Interviewer: The target is CB1 cannabinoid receptor-interacting protein 1 from catfishes (Siluroidei), possibly just one domain of it. Its sequence is: MIGVPQLIKIAFSLKSTSGEGHVFFKADGTRFDQNRTIKLLTGTKYKIEVTVKPGAAEVTSMSIGGVMFPLEQKSKDPQAVVYSAMYNTEGVAHTKSGKRECVQVGIKFMSAGLFETTWQVKFYNYKKRNHCQWGSSFRSIEYQCKTIDPHGLMSISKETYL

The starting design, a helical minibinder of 87 residues, is: LRAAYRRLAPQLAGGYFPTFLAADRRLKRAFRREVREARRRIGSRGAFRRYERELRRELYRLLNRLEDLDLEASDRREAREARRRGQ

A model of the two together, with the target as the first chain:
């Protein structure tokens, strides 16, 4: 490699398996560490699809909330590779009023380094599902990343909710 | 906008208002009204856009507080009912 940074796009698509459809976020401004808070239910499963561009950027492992996930490769071509996983929130306590949770997200690549980010999350129990479905809906979170070091941490240049 | 919040907040905290979603609609209505008035008052397009962005941030700050108040009221009600059932 002759000093040219590798550009990688990573998109996370989240979908509830309980038939609720969209996941929501709400704007917290500067009240907490991050402006946006992702809203999730406890006691349920979310299907996560991770799309990586270009398709040659092979993923070796993924973790969410400190839990490693087996990845099922759903498709691959030179433009993109898509992986699937299931994020289970059973056993997760609901988030108390005035608090937010940090959910660590990591992707380790074969030869492109490490992606790390933190999702700011509020977990709702099912009785509060109408609050969980309040805010702005989104299908995915897209990250634009750069790496020069195949063993180092990627730099994230842009985060977009779509 | 802030005046509407001040009327709604005690109602949600006391558990009197029918739903948080109704409070959400009322506060957003007040926001839209204020934006329309500012559009007529503020001649500079750039100044208007800055005002609208700041007001929208305030709207969501206030809505987040209303949601927390409603959730706290709901939690208190659930705790009372659990004790009554002899948990």
């Amino acid at each position: 490699m002759i000093g040219v940074p590798q550009l990688i796009k990573i998109a996370f698509s989240l979908k509830s398996t309980s038939g609720e459809g969209h996941v929501f976020f709400k704007a917290d401004g500067t009240r907490f560490d991050q402006n946006r808070t992702i809203k999730l239910l406890t006691g349920t499963k979310y299907k996560i699809e991770v799309t990586v561009k270009p398709g040659a950027a092979e993923v070796t492992s993924m973790s969410i909330g400190g839990v490693m996930f087996p990845l099922e490769q759903k498709s691959k071509d030179p433009q993109a590779v898509v992986y699937s996983a299931m994020y289970n929130t059973e056993g997760v306590a609901h988030t108390k009023s005035g608090k937010r949770e940090c959910v660590q997200v990591g992707i380790k690549f074969m030869s492109a380094g490490l992606f790390e980010t933190t999702w700011q999350v509020k977990f709702y129990n099912y009785k509060k599902r109408n609050h969980c479905q309040w805010g702005s809906s989104f299908r995915s979170i897209e990250y634009q990343c750069k790496t020069i070091d195949p063993h180092g941490l990627m730099s994230i240049s842009k985060e977009t909710y779509l | 906008l802030r005046a509407a919040y001040r009327r709604l907040a005690p109602q949600l905290a006391g558990g009197y208002f029918p739903t948080f979603l109704a409070a959400d609609r009322r506060l957003k209505r007040a926001f839209r009204r204020e934006v329309r008035e500012a559009r007529r008052r503020i001649g500079s397009r750039g100044a208007f856009r800055r005002y609208e962005r700041e007001l929208r941030r305030e709207l969501y700050r206030l809505l987040n507080r209303l949601e927390d108040l409603d959730l706290e009221a709901s939690d208190r009600r659930e705790a009372r009912e659990a004790r009554r059932r002899g948990q």

What is the site like?

Designer: It spans strands, loops and a short helix. The target offers basic side chains, including K26, R31, K39 and K128, alongside the rings of Y124, H131 and W134. The binder meets them with its second and third helices. All structures and binding changes here come from computation, with nothing measured at the bench.

Interviewer: What happens with D24→S in the binder's second helix?

Designer: D24 hydrogen-bonds to the target's W134 and rests against it. The substitution is predicted to improve binding, so this becomes the best design so far. S24 only grazes W134, while the binder's F17 gains contact with the target's N130 and H131. A smaller, neutral residue may let the helix settle differently.

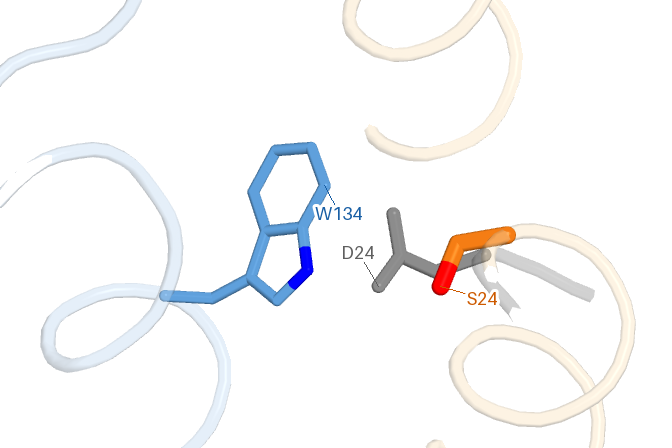
D24→S beside the target's W134, with the old side chain gray, the new one orange and target residues blue. These views use one predicted model apiece and draw its polar contacts as dashes; the text follows the consensus of the predictions, so the two can differ.

Interviewer: With S24 kept, what about E67→Q and E78→Y in the third helix?

Designer: E67 forms salt bridges with the target's K26 and K39 and contacts H131 and W134; E78 pairs with K128. This mutant underperforms in silico. Q67 still hydrogen-bonds to K26 and H131, and Y78 lies against K127. The lost charge pairs are the likely cost, though I can't divide it between the substitutions.

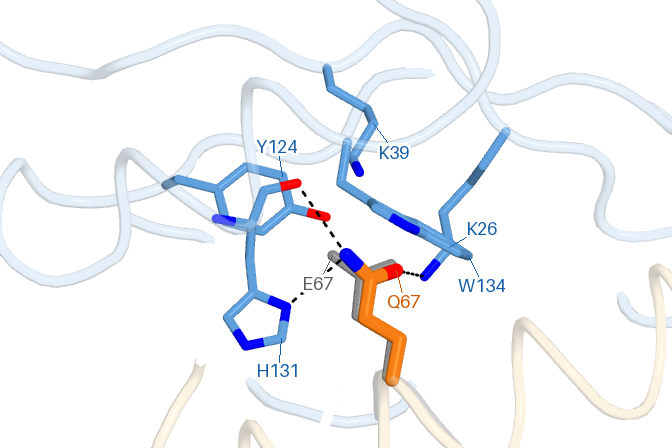
E67→Q with the target's K26, K39, Y124, H131 and W134.

Interviewer: And R61→N, in the same helix?

Designer: R61 has no lasting contact with the target. Predicted binding is sharply reduced, and the binder can't be placed reliably. The contacts don't explain this.

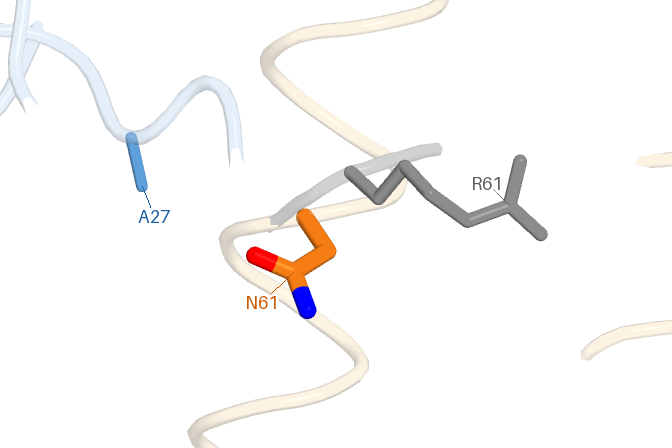
R61→N near the target's A27.

Interviewer: How does N64→Q fare?

Designer: The binder's N64 hydrogen-bonds to the target's K26 and D28. The substitution is predicted to destabilize the complex severely, leaving no dependable pose. Glutamine keeps the amide but carries it farther out, which may spoil the fit.

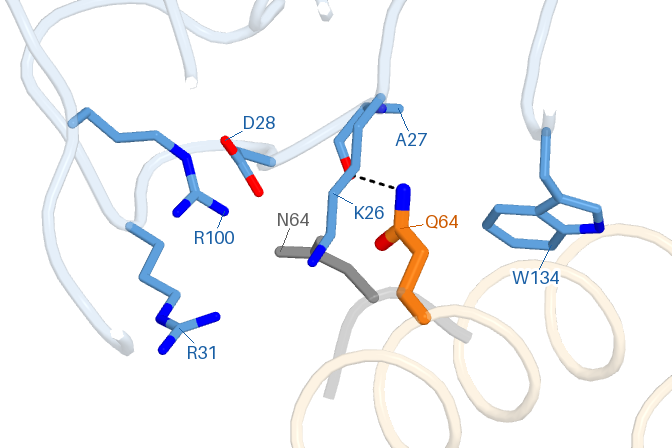
N64→Q among the target's K26, A27, D28, R31, R100 and W134.

Interviewer: Suppose we combine E67→L and S74→T.

Designer: E67 pairs with the target's K26 and K39, and S74, farther along the helix, leans on K128. Together the substitutions are predicted to impair binding greatly, and the binder's position becomes uncertain. Leucine can't form those salt bridges, though threonine may contribute too.

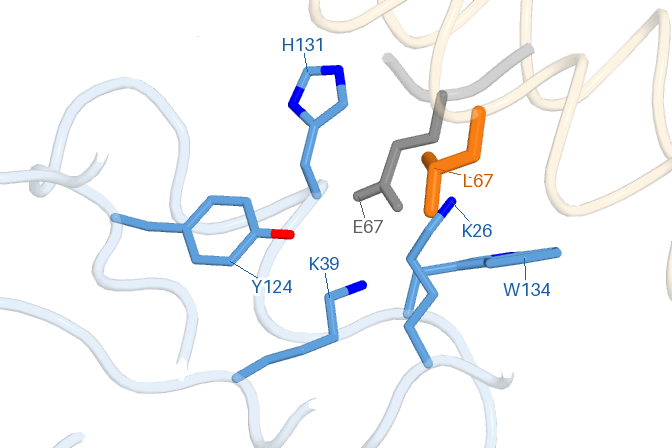
E67→L with the target's K26, K39, Y124, H131 and W134.

Interviewer: What about L63→D, N64→H, E67→I and D68→S together?

Designer: L63 touches the target's W134, N64 bonds to K26 and D28, E67 pairs with K26 and K39, and D68 with K26, R31 and R100. Predicted binding is reduced. The binder adopts another pose, where D63, H64 and I67 make no consistent contact and S68 just brushes G98 and K99. The old polar network probably helps set the orientation.

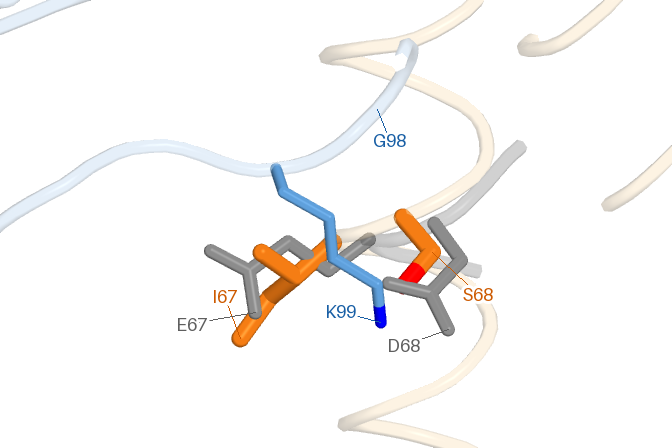
E67→I and D68→S near the target's G98 and K99, with the old binder overlaid on the new pose.

Interviewer: And E67→K alone?

Designer: That replaces the acid facing the target's K26 and K39. The mutant underperforms badly in silico, and no reliable pose emerges. A positive charge among lysines presumably turns attraction into repulsion.

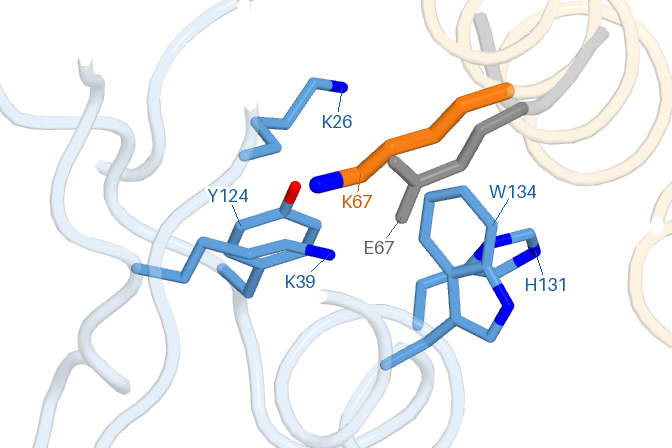
E67→K, overlaid on the earlier pose, with the target's K26, K39, Y124, H131 and W134.

Interviewer: What do L62→R and N64→D do?

Designer: L62 has no regular partner on the target, while N64 bonds to K26 and D28. The pair is predicted to stabilize the complex greatly, giving a new best design so far. D64 forms salt bridges with the target's K26, R31 and R100, despite the like charge of D28 nearby, and R62 stays free. Aspartate plausibly adds a useful charge at asparagine's length, but neither substitution is tested alone.

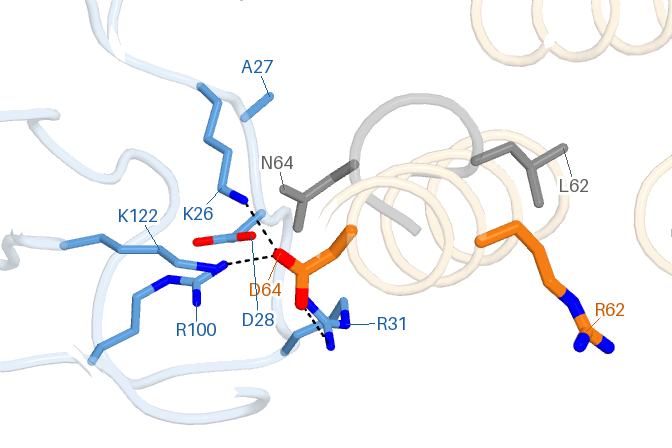
N64→D and L62→R, with the target's K26, A27, D28, R31, R100 and K122.

Interviewer: Carrying both forward, what about F17→Q with R57→T?

Designer: F17, in the second helix, lies against the target's N130 and H131; R57, in the third, hydrogen-bonds to T30. The combination is predicted to impair binding. Q17 bonds to the backbone of N130 but leaves H131, and T57 hardly reaches T30 and R31. The binder's L63 and E67 also lose W134. Losing either the ring or arginine's reach could be responsible.

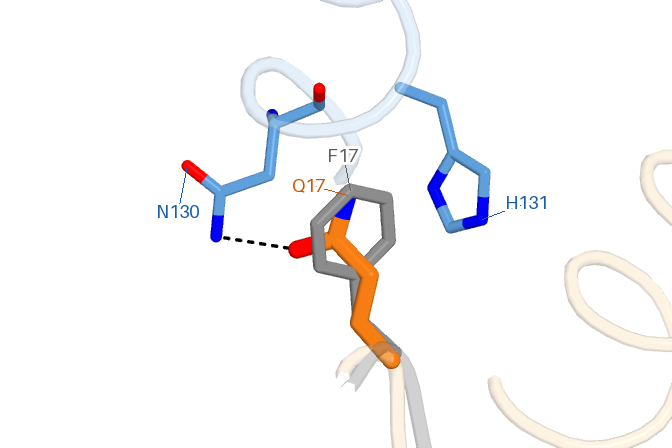
F17→Q beside the target's N130 and H131.

Interviewer: How about L63→I and E78→D?

Designer: L63 rests on the target's W134, and E78 pairs with K128. In silico, the mutant underperforms. Both new residues keep those partners, while W134 loses the binder's S24 and E67 and gains L21. Altered branching or a shorter acid might matter, but the contacts give no clear cause.

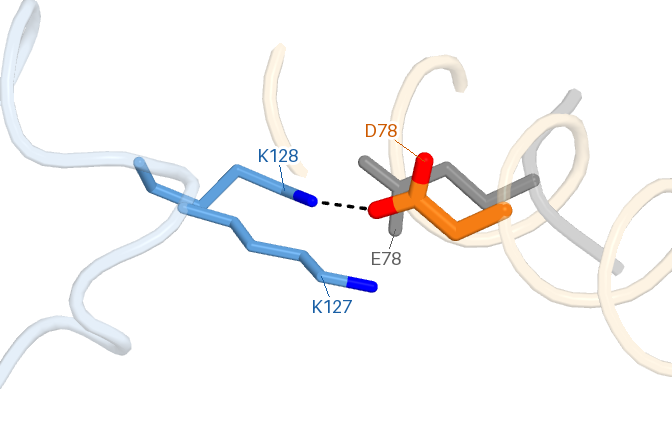
E78→D near the target's K127 and K128.

Interviewer: And F20→W with S24→M?

Designer: In the second helix, F20 sits against the target's H131 and W134, and S24 now touches W134. Predicted binding is essentially unchanged, so the best design so far stays. W20 and M24 keep the same partners, though the binder's L63 loses W134 and E67 loses H131. This patch seems to accept extra bulk without rewarding it.

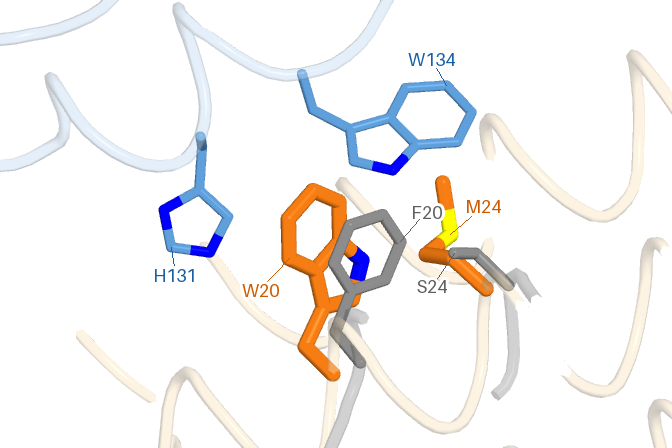
F20→W and S24→M beside the target's H131 and W134.

Interviewer: What does D68→E do?

Designer: The binder's D68 now touches the target's S97, hydrogen-bonds to the backbone of G98 and pairs with K122. The substitution is predicted to destabilize the complex markedly. E68 keeps K122 and bonds to S97, but the G98 bond disappears, as does the bond from the binder's E72 to S97. With the charge unchanged, length is the likely problem against this loop.

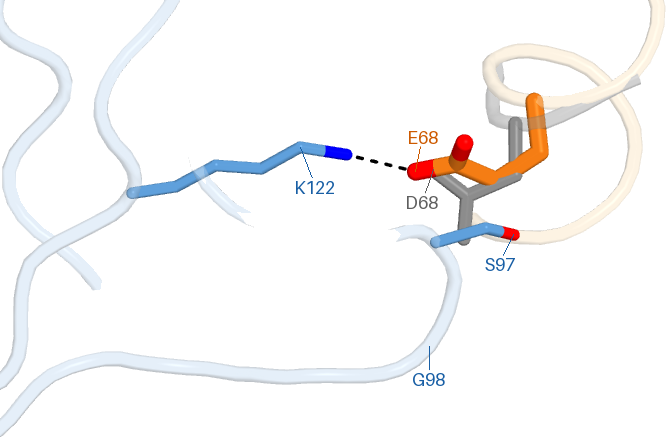
D68→E with the target's S97, G98 and K122.

Interviewer: What if F17→L comes with S24→D?

Designer: F17 contacts the target's N130 and H131, and S24 contacts W134. Predicted binding is reduced. L17 keeps its partners and D24 regains its hydrogen bond to W134, but the binder's F20 loses H131. That fits the earlier preference for serine over aspartate, although the missing ring at position 17 may also count.

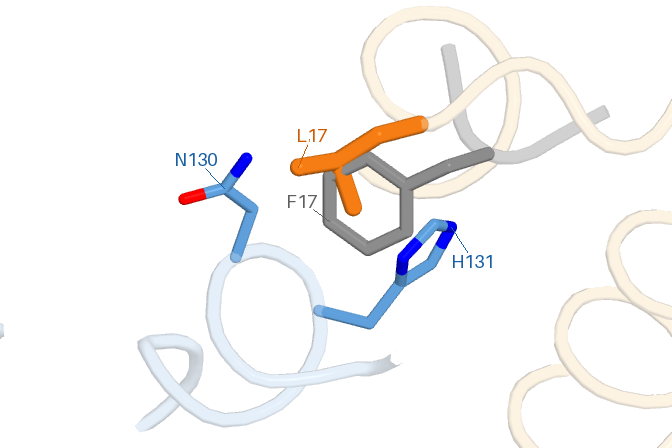
F17→L beside the target's N130 and H131.

Interviewer: And L71→W, in the third helix?

Designer: L71 nestles against the target's Y124, K128 and H131. The substitution is predicted to impair binding heavily. W71 adds a hydrogen bond to K128 involving the backbone but loses Y124, and the binder's E67 no longer bonds to H131. The indole is probably too bulky for the space leucine fills.

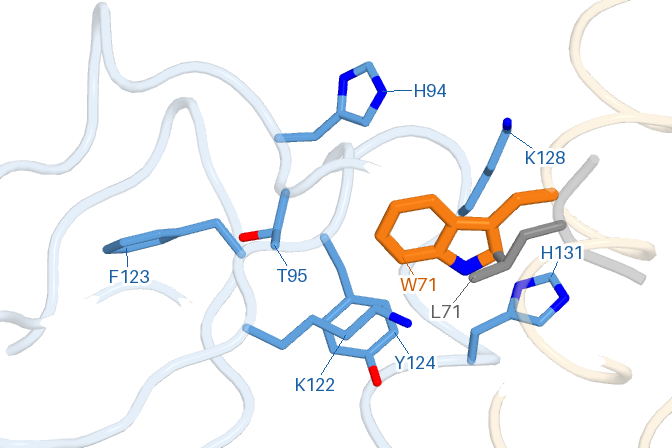
W71 replacing L71 among the target's H94, T95, K122, F123, Y124, K128 and H131.

Interviewer: How do F20→M and D70→I fare?

Designer: Both old residues lie against the target's H131; D70 also hydrogen-bonds to it, and F20 also touches W134. This mutant underperforms by a wide margin in silico. M20 retains only W134, I70 scarcely meets H131, and the binder's E67 loses that histidine too. Leaving H131 so poorly held is a plausible cause, though I can't single out either substitution.

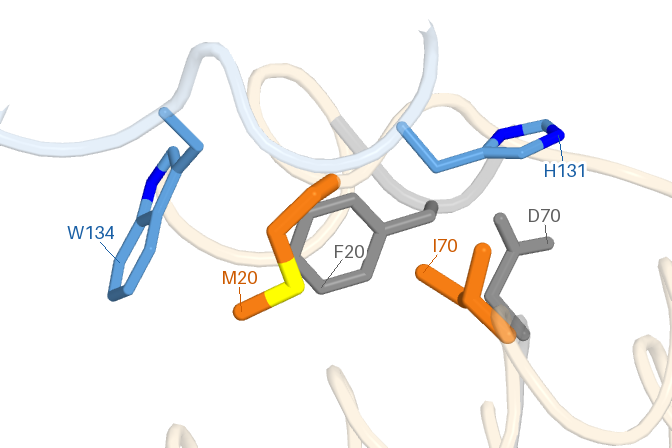
F20→M and D70→I near the target's H131 and W134, with the old binder overlaid on the new pose.

Interviewer: Consider T19→A, R61→N, L63→Q and R65→Y together.

Designer: T19 and R65 have no stable target contact, R61 now touches the target's R31, and L63 touches W134. The set is predicted to improve binding and becomes the best design so far. N61 hydrogen-bonds to T30 and meets G29 and R31. Q63 bonds to K26 while keeping W134, Y65 lies against R31, and A19 stays free. A closer fit along that loop may outweigh the salt bridges lost between the binder's D64 and R31, and its E67 and K26. No single substitution can take the credit, and since R61→N alone sharply reduces predicted binding in the earlier design, its effect apparently depends on its neighbors.

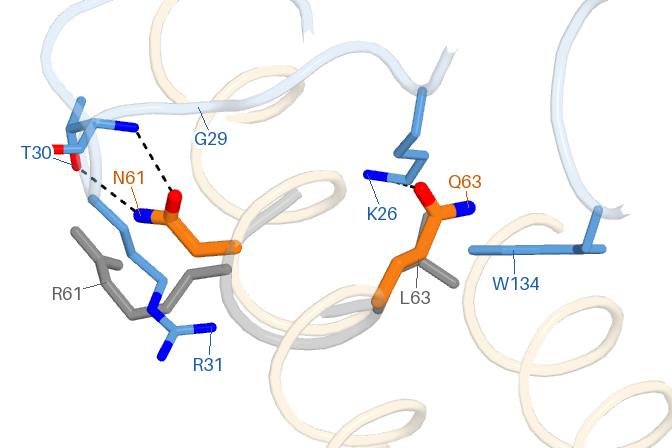
R61→N and L63→Q with the target's K26, G29, T30, R31 and W134.

Interviewer: On that design, what about D64→I?

Designer: D64 pairs with the target's K26 and R100 and touches R31, close to D28. The substitution is predicted to destabilize the complex. I64 rests on K26 and W134, and the binder's Y60 loses its hold on K26 and D28. Nonpolar contact evidently doesn't repay the lost salt bridges, even with the repulsion from D28 removed.

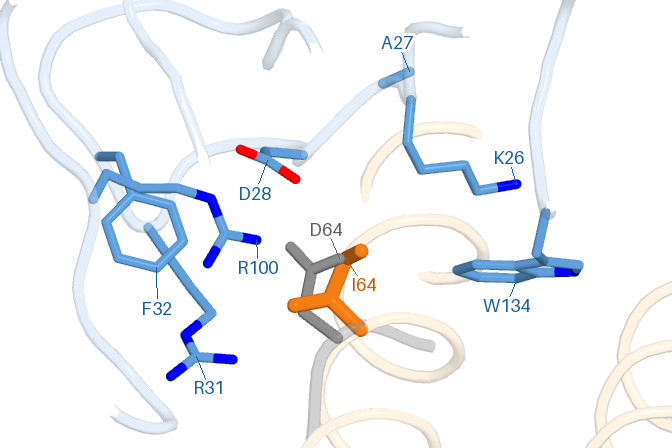
D64→I among the target's K26, A27, D28, R31, F32, R100 and W134.

Interviewer: And Y60→W, D64→N, E67→L and D68→L?

Designer: Y60 lies along the target's K26 to G29. D64 pairs with K26 and R100, E67 with K39 and K122, and D68 with R31 and K122. Predicted binding is drastically reduced, with no trustworthy pose. Neutralizing the acidic cluster is the likely reason, though the larger ring at position 60 could add to it.

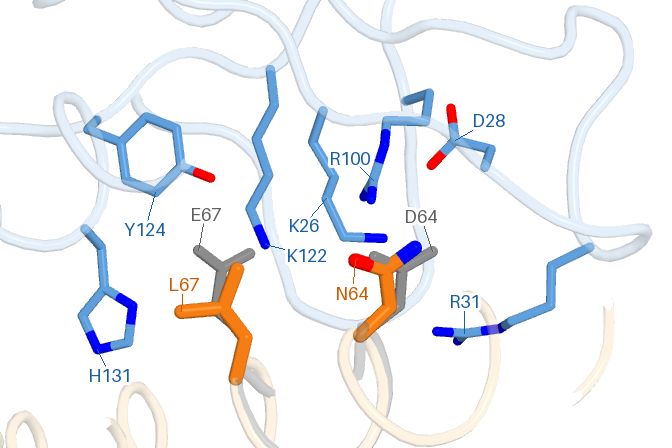
E67→L and D64→N, overlaid on the earlier pose, with the target's K26, D28, R31, R100, K122, Y124 and H131.

Interviewer: Which design comes out best overall?

Designer: The one carrying T19→A, D24→S, R61→N, L62→R, L63→Q, N64→D and R65→Y. It far outperforms the start in silico, and its interface is predicted with confidence. Its sequence is: LRAAYRRLAPQLAGGYFPAFLAASRRLKRAFRREVREARRRIGSRGAFRRYERELRRELYNRQDYLEDLDLEASDRREAREARRRGQ

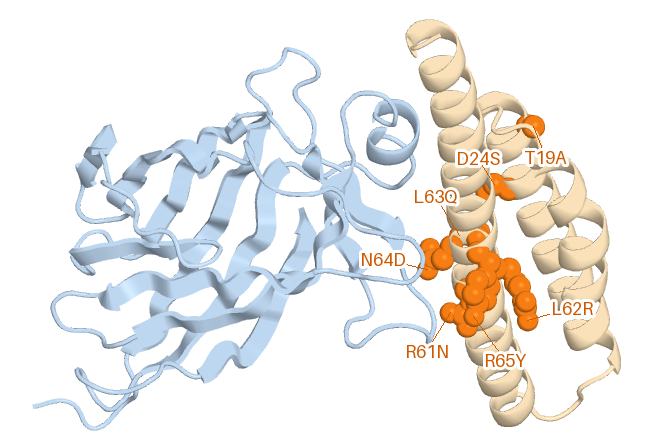
The final complex, with the target pale blue, the binder pale orange and side chains that differ from the start as orange spheres.

Interviewer: So what does this target want from a binder?

Designer: The predictions favor an acidic face on the third helix, with side chains of the proper length. That means aspartate at binder position 64 for the target's K26 and R100, glutamate at 67 for K39 and K122, and aspartate at 68 for R31, K122 and the G98 backbone. The binder's D75 and E78 pair with K128, though their individual value is untested.

Around that core, they favor enclosing the target's H131 with aromatic rings at binder positions 17 and 20, aspartate at 70 and leucine at 71. Serine is preferred to aspartate at 24. The binder's R57, Y60, N61, Q63 and Y65 follow the target from K26 to R31, with the last three supported only as a group.

They argue against neutralizing or reversing the central acids, glutamine or isoleucine at 64, lengthening the acid at 68, and crowding position 71 with tryptophan.